The target, a PqqD family protein from Candidatus Altarchaeota: MICPKAKGINKKSTGFKPVLVNDNEKAFIVDPKVFIVWSLCNGKNTIDDIRHKLEHKLGLGKKERIDVNILDVLSSLERIGLIEDQKLPAAT

The starting binder, a nanobody of 113 residues: QVQLQESGGGLVQPGGSLRLSCAASGTIFLLTSAGWYRQAPGKERELVASIDFLNNTNYAESVEGRFTISRDNVKNTLYLQMNSLKPEDTAMYYCRDDTRDSWGQGTQVTVSS

Here is the predicted structure of the unmutated complex.
């Protein structure tokens, strides 16, 4: 997984927590910080870009690096159809 | 279809220990704020402990220092280690993630001499 790309949609909700719906119409309520990770999956951000942007958004400095397994979160999102794994570029 | 299965409850003497487990299917605890709740007879359901994907934990004041929440991301299982149990800890214990619309059966913890 190099530059993950979000799949599905964010369902507008009056509720407190984000709801993401995959392409099979299954809805998932996710932690707000997981929603931020999903929103950063634009097909252009590397995993390190996503980690860095998440750390900045949460106000963390170098000393306070998050003990977060971004790869595990991304793999879990892929398993439930909310991101797609980037494939190798087409041969040119 | 979220399915949560609580286990590990039972009858224990004061000062004893129990470890509650919650196995999940149809949801992933890592992606949610997951937690344990309890409800004693005649009382409102209360948060006991929670854990988020950053491993930030919160505990009810009445259990802090005695209970420990943890999560096994490989097994997709939530745990509550309960030490130094008191009669006041007697309750039905429920695990939760944010995708549940209703509470399951829970697991009973009874602390009595």
């Amino acid at each position: 997984m190099i530059c993950p790309k979000a799949k599905g949609i964010n369902k507008k909700s009056t509720g407190f927590k984000p709801v993401l719906v995959n392409d099979n119409e299954k809805a998932f309520i996710v932690d707000p910080k997981v929603f931020i990770v999903w929103s950063l999956c634009n097909g252009k951000n590397t995993i390190d870009d996503i980690r860095h942007k998440l750390e900045h958004k949460l106000g963390l400095g170098k000393k306070e690096r998050i003990d977060v397994n971004i790869l595990d979160v991304l793999s879990s999102l892929e398993r439930i159809g909310l991101i797609e794994d980037q494939k190798l570029p087409a041969a040119t | 279809q979220v399915q949560l299965q609580e286990s590990g409850g039972g009858l224990v003497q004061p000062g004893g220990s129990l470890r509650l487990s919650c196995a999940a299917s149809g949801t992933i605890f890592l992606l949610t704020s997951a937690g344990w709740y309890r409800q004693a007879p005649g009382k409102e359901r209360e948060l006991v402990a929670s854990i988020d994907f950053l491993n930030n934990t919160n505990y009810a004041e009445s259990v802090e220092g005695r209970f420990t929440i943890s999560r096994d991301n490989v097994k997709n299982t939530l745990y509550l280690q309960m030490n130094s149990l008191k009669p006041e800890d007697t309750a039905m214990y429920y695990c939760r993630d944010d995708t549940r619309d209703s509470w399951g059966q829970g697991t009973q913890v009874t602390v009595s001499s």

The site was largely helical, with a strand and loops alongside. Binder Ile28, Leu30 and Leu31 in CDR1 lay against a helical surface formed by target Val34, Asp72, Val73, Ser76, Leu77 and Ile80. In CDR2, binder Asp52, Phe53 and Leu54 gathered around target Lys33, while Thr99 in CDR3 rested on target Ile29 in the strand. Numbering is sequential along each chain and follows no antibody scheme.

Nothing was measured in a laboratory: every structure and every effect came from computation. Each variant was built on the best design so far, called the parent, and compared with it.

## Variant 1: p.Asp98Asn

What p.Asp98Asn produced was weaker predicted binding. Binder Asp98, in CDR3, had only grazed target Lys17, and the variant could not be placed reliably on the target. The amide removed a negative charge near a lysine, but so marginal a contact did not establish a cause. The parent was retained.

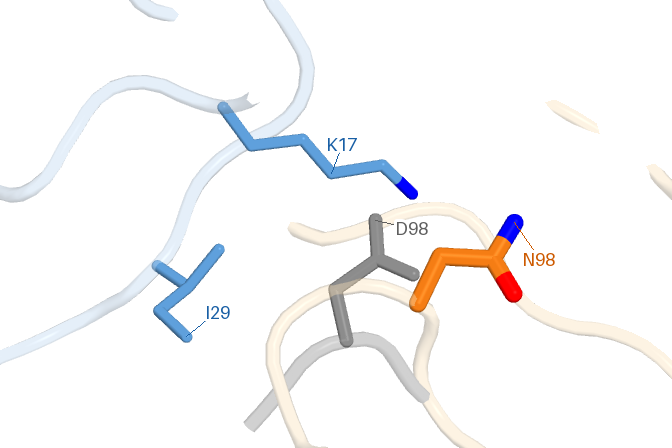
The p.Asp98Asn variant laid onto the parent's pose near target Lys17 and Ile29, with the old side chain gray, the new one orange and target residues blue. Here and below, any dashes link polar atoms that lie close in one sampled model; the text follows the consensus of the predictions, so the two can differ.

## Variant 2: p.Thr99Tyr

Predicted binding strength for p.Thr99Tyr seemed lower than for the parent. Binder Thr99 had packed against target Ile29, whereas the tyrosine variant had no dependable binding pose. An aromatic ring may have been too bulky beside the strand, and it was not kept.

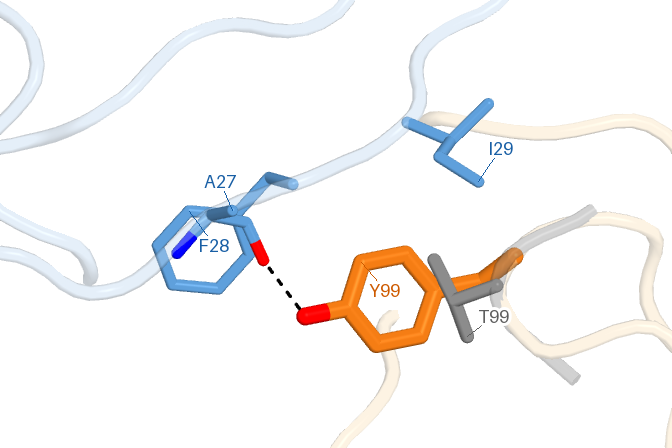
Close-up of p.Thr99Tyr with target Ala27, Phe28 and Ile29.

## Variant 3: p.Leu31Phe

As a variant of the parent, p.Leu31Phe was predicted to be a far weaker binder. Binder Leu31 had nestled among target Val34, Val73, Ser76 and Leu77, with a backbone-to-backbone hydrogen bond to target Asp31. With phenylalanine, the placement became uncertain. The ring was suitably hydrophobic but probably the wrong size or shape, so leucine stayed.

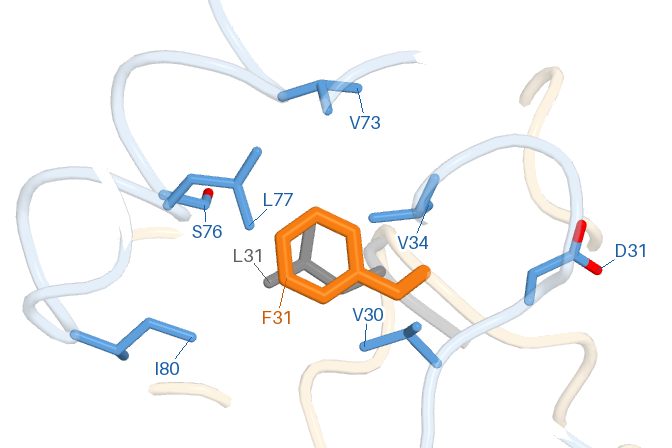
Close-up of p.Leu31Phe with target Asp31, Val34, Val73, Ser76 and Leu77.

## Variant 4: p.Leu31Ile

The p.Leu31Ile substitution produced much weaker predicted binding. Again, no reliable pose replaced the packing and backbone bond of binder Leu31. Isoleucine matches leucine in size but branches closer to the backbone. Together with the phenylalanine result, this suggested that the hollow between the target's helices selected for shape as well as hydrophobicity. The parent stood.

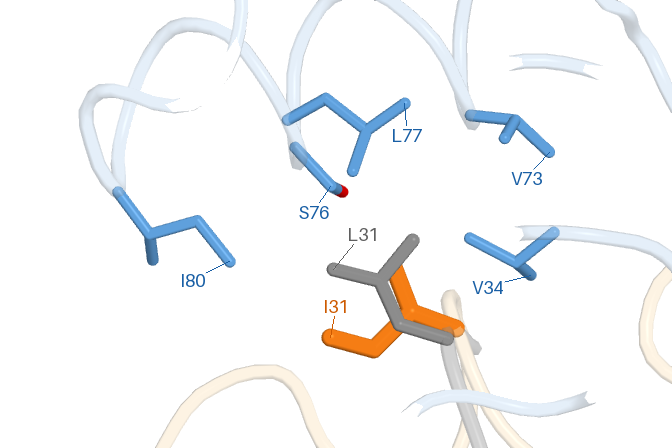
Close-up of p.Leu31Ile with target Val34, Val73, Ser76, Leu77 and Ile80.

## Variant 5: p.Thr32Ile + p.Asn55Pro

Modelled binding strength for p.Thr32Ile + p.Asn55Pro seemed higher than for the parent. Binder residue 32, in CDR1, brushed target Ile29 and Asp31 both before and after. In CDR2, Asn55 had made no consistent contact, and Pro55 just reached target Asn69. Binder Leu54 gained a backbone hydrogen bond to Asn69, while binder Ile28 left target Ser76.

Proline restricts the backbone and may have steadied CDR2, but neither substitution was tested alone, so the credit could not be divided. Both were carried forward.

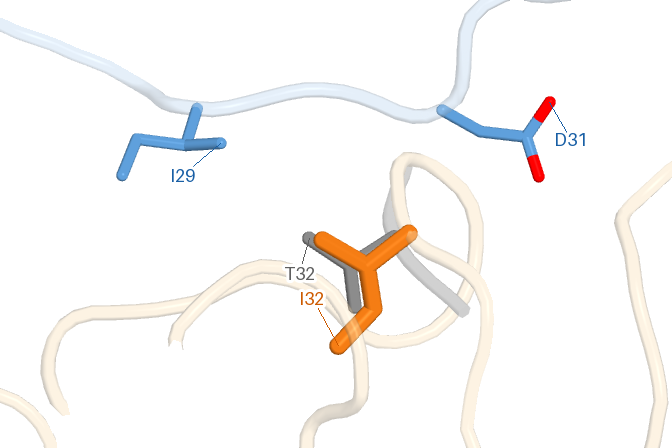
Close-up of p.Thr32Ile with target Ile29 and Asp31.

## Variant 6: p.Leu54Trp

Relative to the new parent, p.Leu54Trp was expected to be a much weaker binder. Binder Leu54 had lain against target Lys33, Leu58 and Ile66, besides its backbone bond to Asn69. The tryptophan variant could not be positioned with confidence, plausibly because the large indole crowded these neighbors. It was dropped.

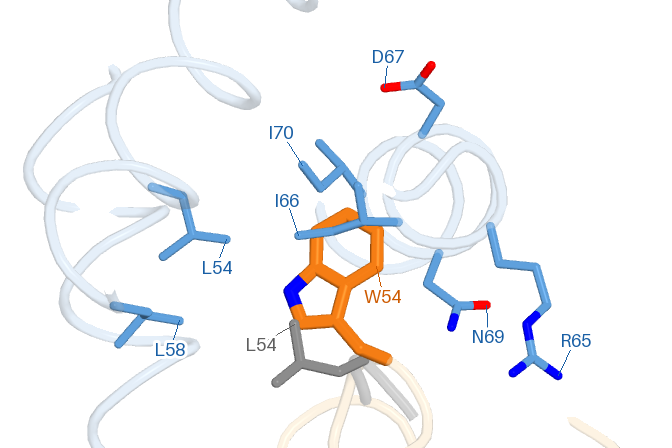
The p.Leu54Trp variant laid onto the parent's pose near target Leu54, Leu58, Ile66 and Asn69.

## Variant 7: p.Leu30Met + p.Pro55Thr

What p.Leu30Met + p.Pro55Thr produced was far weaker computed binding. Binder Leu30 had packed on target Asp72 and Val73, Pro55 had skimmed target Asn69, and the variant's pose was unresolved. Both substitutions added flexibility, methionine in the side chain and threonine in the backbone, and either might have been responsible. Neither was kept.

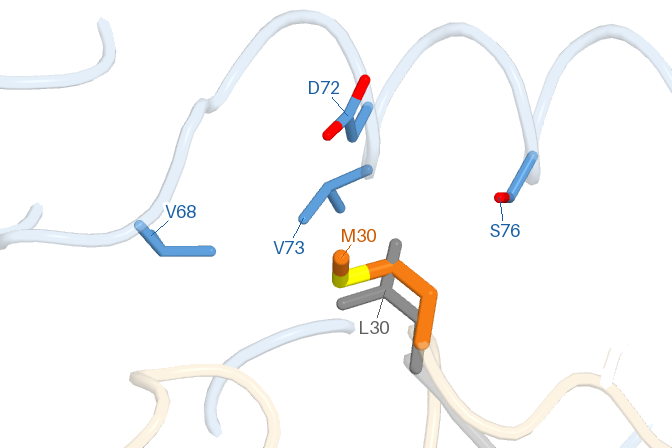
Close-up of p.Leu30Met with target Val68, Asp72, Val73 and Ser76.

## Variant 8: p.Leu54Glu

Predicted binding strength for p.Leu54Glu fell far below the parent's, and no trustworthy pose emerged. Target Lys33 might have offered glutamate a partner, but binder Leu54 had also touched the nonpolar target residues Leu58 and Ile66. Burying a charge beside them may have cost more than any pairing returned. The parent was unchanged.

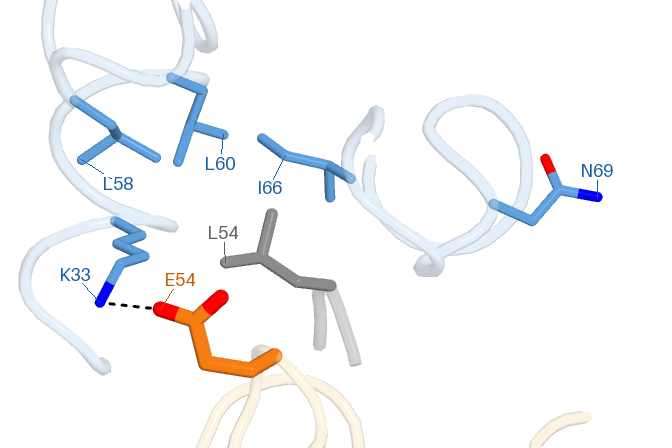
Close-up of p.Leu54Glu with target Lys33, Leu58, Leu60, Ile66 and Asn69.

## Variant 9: p.Leu30Asn

As a variant of the parent, p.Leu30Asn was a far weaker binder in the prediction. Binder Asn30 exchanged leucine's packing on target Asp72 and Val73 for hydrogen bonds to the Asp72 backbone and to target Ser76. Binder Asn73 also bonded to Asp72, but binder Phe53 and Leu54 lost their backbone bonds to target Asn69.

Exposed polar groups already bond with water, so the new bonds probably repaid little of the lost nonpolar contact. The substitution was discarded.

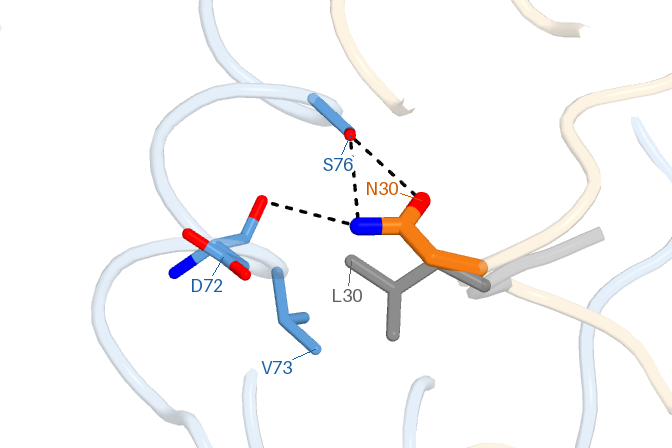
Close-up of p.Leu30Asn with target Asp72, Val73 and Ser76.

## Variant 10: p.Asp98Pro

The p.Asp98Pro substitution left predicted binding essentially unaltered. Where binder Asp98 had scarcely met target Lys17, Pro98 made a backbone hydrogen bond to it. The negative charge therefore seemed dispensable, and the contacts left the earlier loss with asparagine unexplained. With no clear gain, Asp98 stayed.

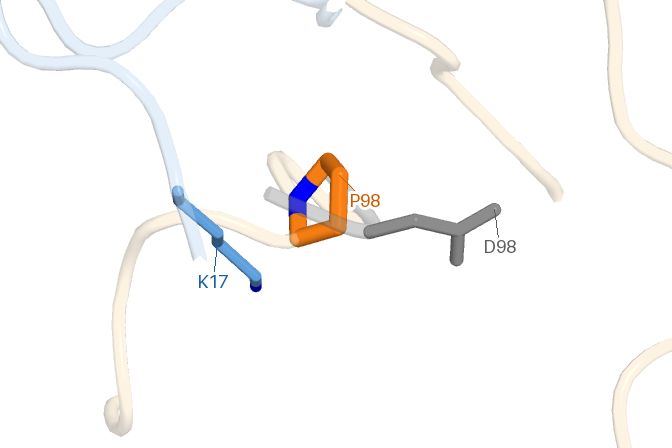
Close-up of p.Asp98Pro with target Lys17.

## Variant 11: p.Arg100Ala

Computed binding strength for p.Arg100Ala seemed higher than for the parent. Binder residue 100, in CDR3, packed on target Ile29 as either arginine or alanine. Elsewhere, binder Ile28 regained target Ser76, Phe53 reached target Val68, and Leu54 formed a backbone-to-backbone bond with target Asp67. Binder Leu31 lost target Val73, and Phe53 and Leu54 gave up their bonds to target Asn69.

Removing a long, positive side chain in the vicinity of target Lys17 may have let the binder settle differently, although the local contact did not explain the gain. This variant became the parent.

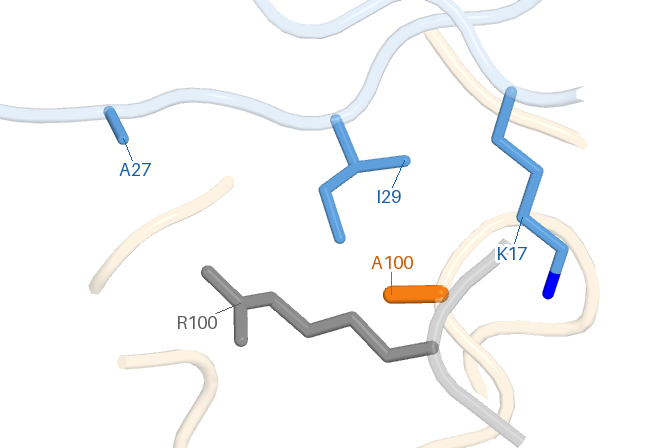
Close-up of p.Arg100Ala with target Lys17, Ala27 and Ile29.

## Variant 12: p.Pro55Tyr

Against this parent, p.Pro55Tyr was predicted to be a weaker binder. Binder Pro55 had come to rest on target Asp67; Tyr55 lay on target Asn69 instead, and binder Leu54 lost its backbone bonds with target Asp67 and Val68. Proline may have held the loop in a shape that favored such bonding, and it was retained.

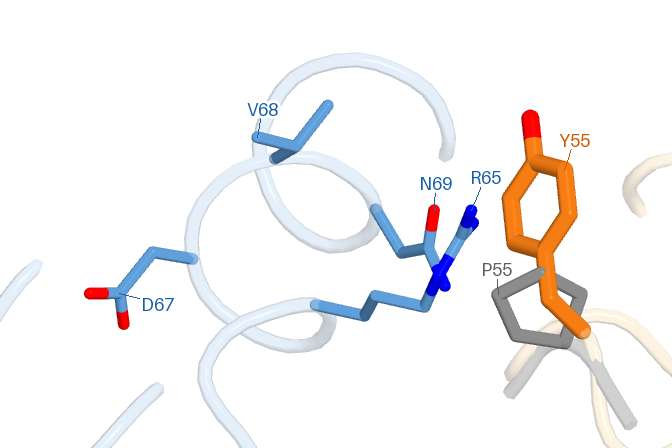
Close-up of p.Pro55Tyr with target Arg65, Asp67, Val68 and Asn69.

## Variant 13: p.Leu30Lys + p.Thr99Glu

What p.Leu30Lys + p.Thr99Glu produced was much weaker predicted binding. Binder Leu30 had covered target Asp72 and Val73, while Thr99 had packed on target Ile29 and Val30 and made a backbone bond to Lys17. Each new charge had an opposite charge nearby, yet no convincing pose was found. Disrupting nonpolar packing at either position could have caused the loss, and both substitutions were dropped.

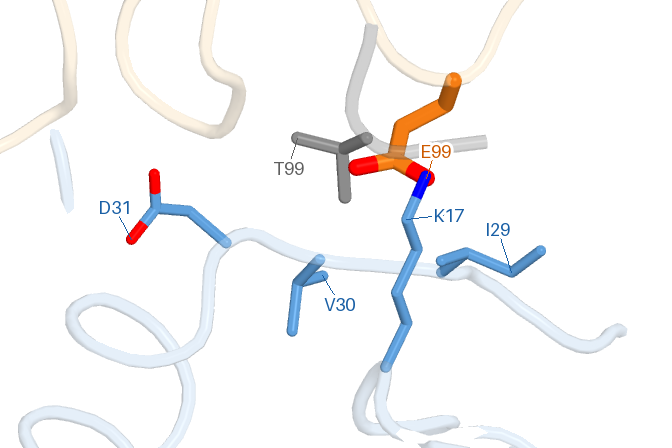
Close-up of p.Thr99Glu with target Lys17, Ile29, Val30 and Asp31.

## Variant 14: p.Leu30Ile

Modelled binding strength for p.Leu30Ile seemed higher than for the parent. Binder Ile30 packed on target Asp72 and Val73, just as leucine had. Binder Leu31 recovered Val73, and Phe53 moved from target Val68 to Asn69, gaining packing and a backbone bond there. Binder Leu54 lost its backbone bonds with target Asp67 and Val68.

Isoleucine preserved the nonpolar contact, and its branching may have seated the neighboring residues better. The same exchange had been very costly at binder position 31, one residue away. Here it was carried forward.

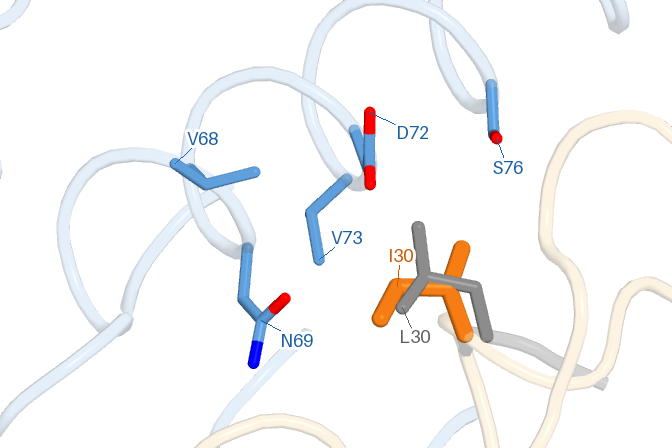
Close-up of p.Leu30Ile with target Val68, Asn69, Asp72, Val73 and Ser76.

## Variant 15: p.Asp52Glu

As a variant of the parent, p.Asp52Glu was expected to bind more weakly. Binder Asp52 had packed against target Lys33 and formed a salt bridge with it, despite the like charge of target Asp31 nearby. Glu52 held no lasting contact. Binder Ser33 gained a hydrogen bond to Asp31, but binder Phe53 lost its packing on target Asn69, Leu54 its backbone bond to Asn69, and Asn56 its bond to target Lys63.

The charge was unchanged, so the extra methylene probably misplaced the carboxylate and disturbed CDR2. Aspartate stayed.

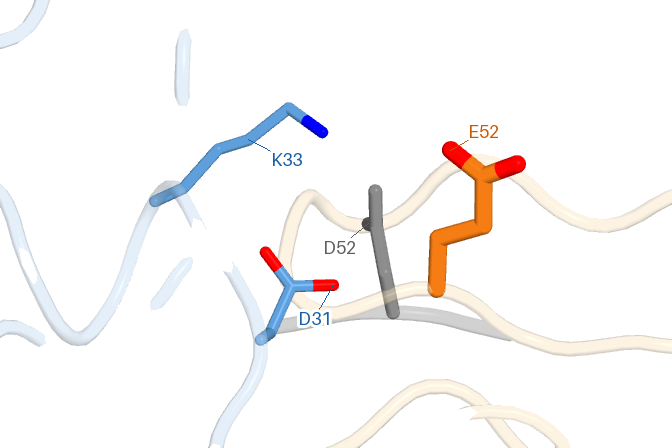
Close-up of p.Asp52Glu with target Asp31 and Lys33.

## Variant 16: p.Leu54Asn

What p.Leu54Asn produced was about the same predicted binding. Binder Leu54 had packed on target Lys33, Lys63 and Ile66, with a backbone bond to Asn69. Asn54 instead hydrogen-bonded to target Lys33 and Glu64 and paired its backbone with Asp67 and Val68. Binder Ile30 and Phe53 gained target Val68, and Phe53 also met target Asp31. Lost were the binder Asp52 salt bridge, binder Leu31's packing on target Val73, and Phe53's on target Leu54.

The gains and losses apparently balanced. Given the tryptophan and glutamate results on an earlier parent, this position seemed to accept a modest, uncharged side chain, polar or not. The parent was retained.

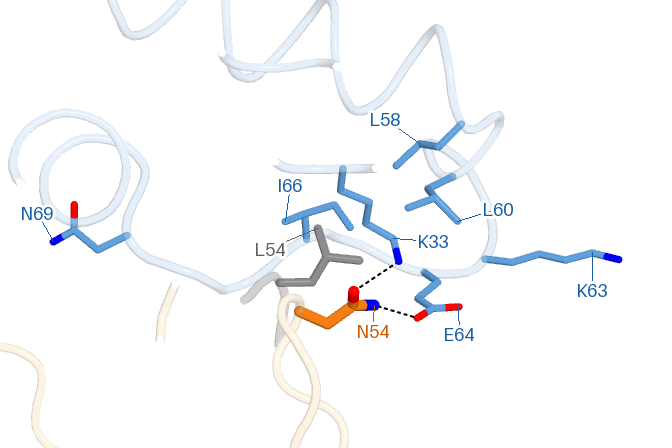
Close-up of p.Leu54Asn with target Lys33, Lys63, Glu64, Ile66 and Asn69.

## The final design and the target's preferences

The best design was variant 14, carrying p.Leu30Ile + p.Thr32Ile + p.Asn55Pro + p.Arg100Ala. It was predicted to bind far better than the starting nanobody, with a confidently modelled interface.

Its sequence: QVQLQESGGGLVQPGGSLRLSCAASGTIFILISAGWYRQAPGKERELVASIDFLPNTNYAESVEGRFTISRDNVKNTLYLQMNSLKPEDTAMYYCRDDTADSWGQGTQVTVSS

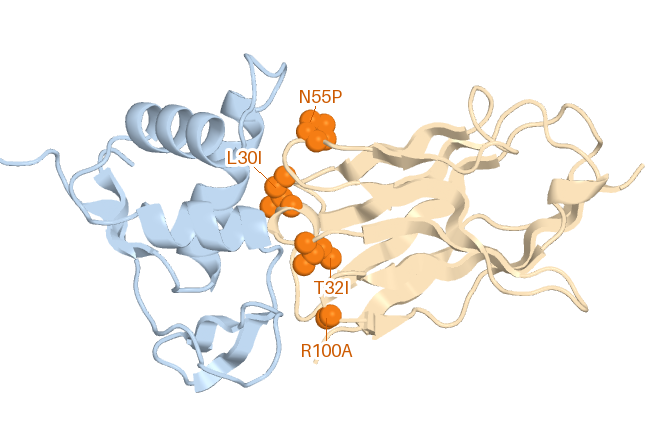
The whole final complex, with the target pale blue, the binder pale orange and the side chains that differ from the start as orange spheres.

On the target's helical surface, the predictions favored closely fitted aliphatic side chains: leucine at binder position 31, among target Val34, Val73, Ser76 and Leu77, and isoleucine at position 30, against target Asp72 and Val73. Binder Ile28 and Phe53 also packed on the helices throughout most of the series, although neither was varied.

Around target Lys33, they favored the short acid Asp52 and an uncharged residue of moderate size at binder position 54, followed by Pro55, which had arrived together with Ile32. Along the strand at target Ile29, they favored the small binder residues Thr99 and Ala100.

The predictions argued against aromatic replacements at binder positions 31, 54, 55 and 99, isoleucine at 31, glutamate at 52 or 54, and asparagine at 30 or 98. Overall, they favored side chains that fitted the surface, and new hydrogen bonds alone did not ensure stronger predicted binding.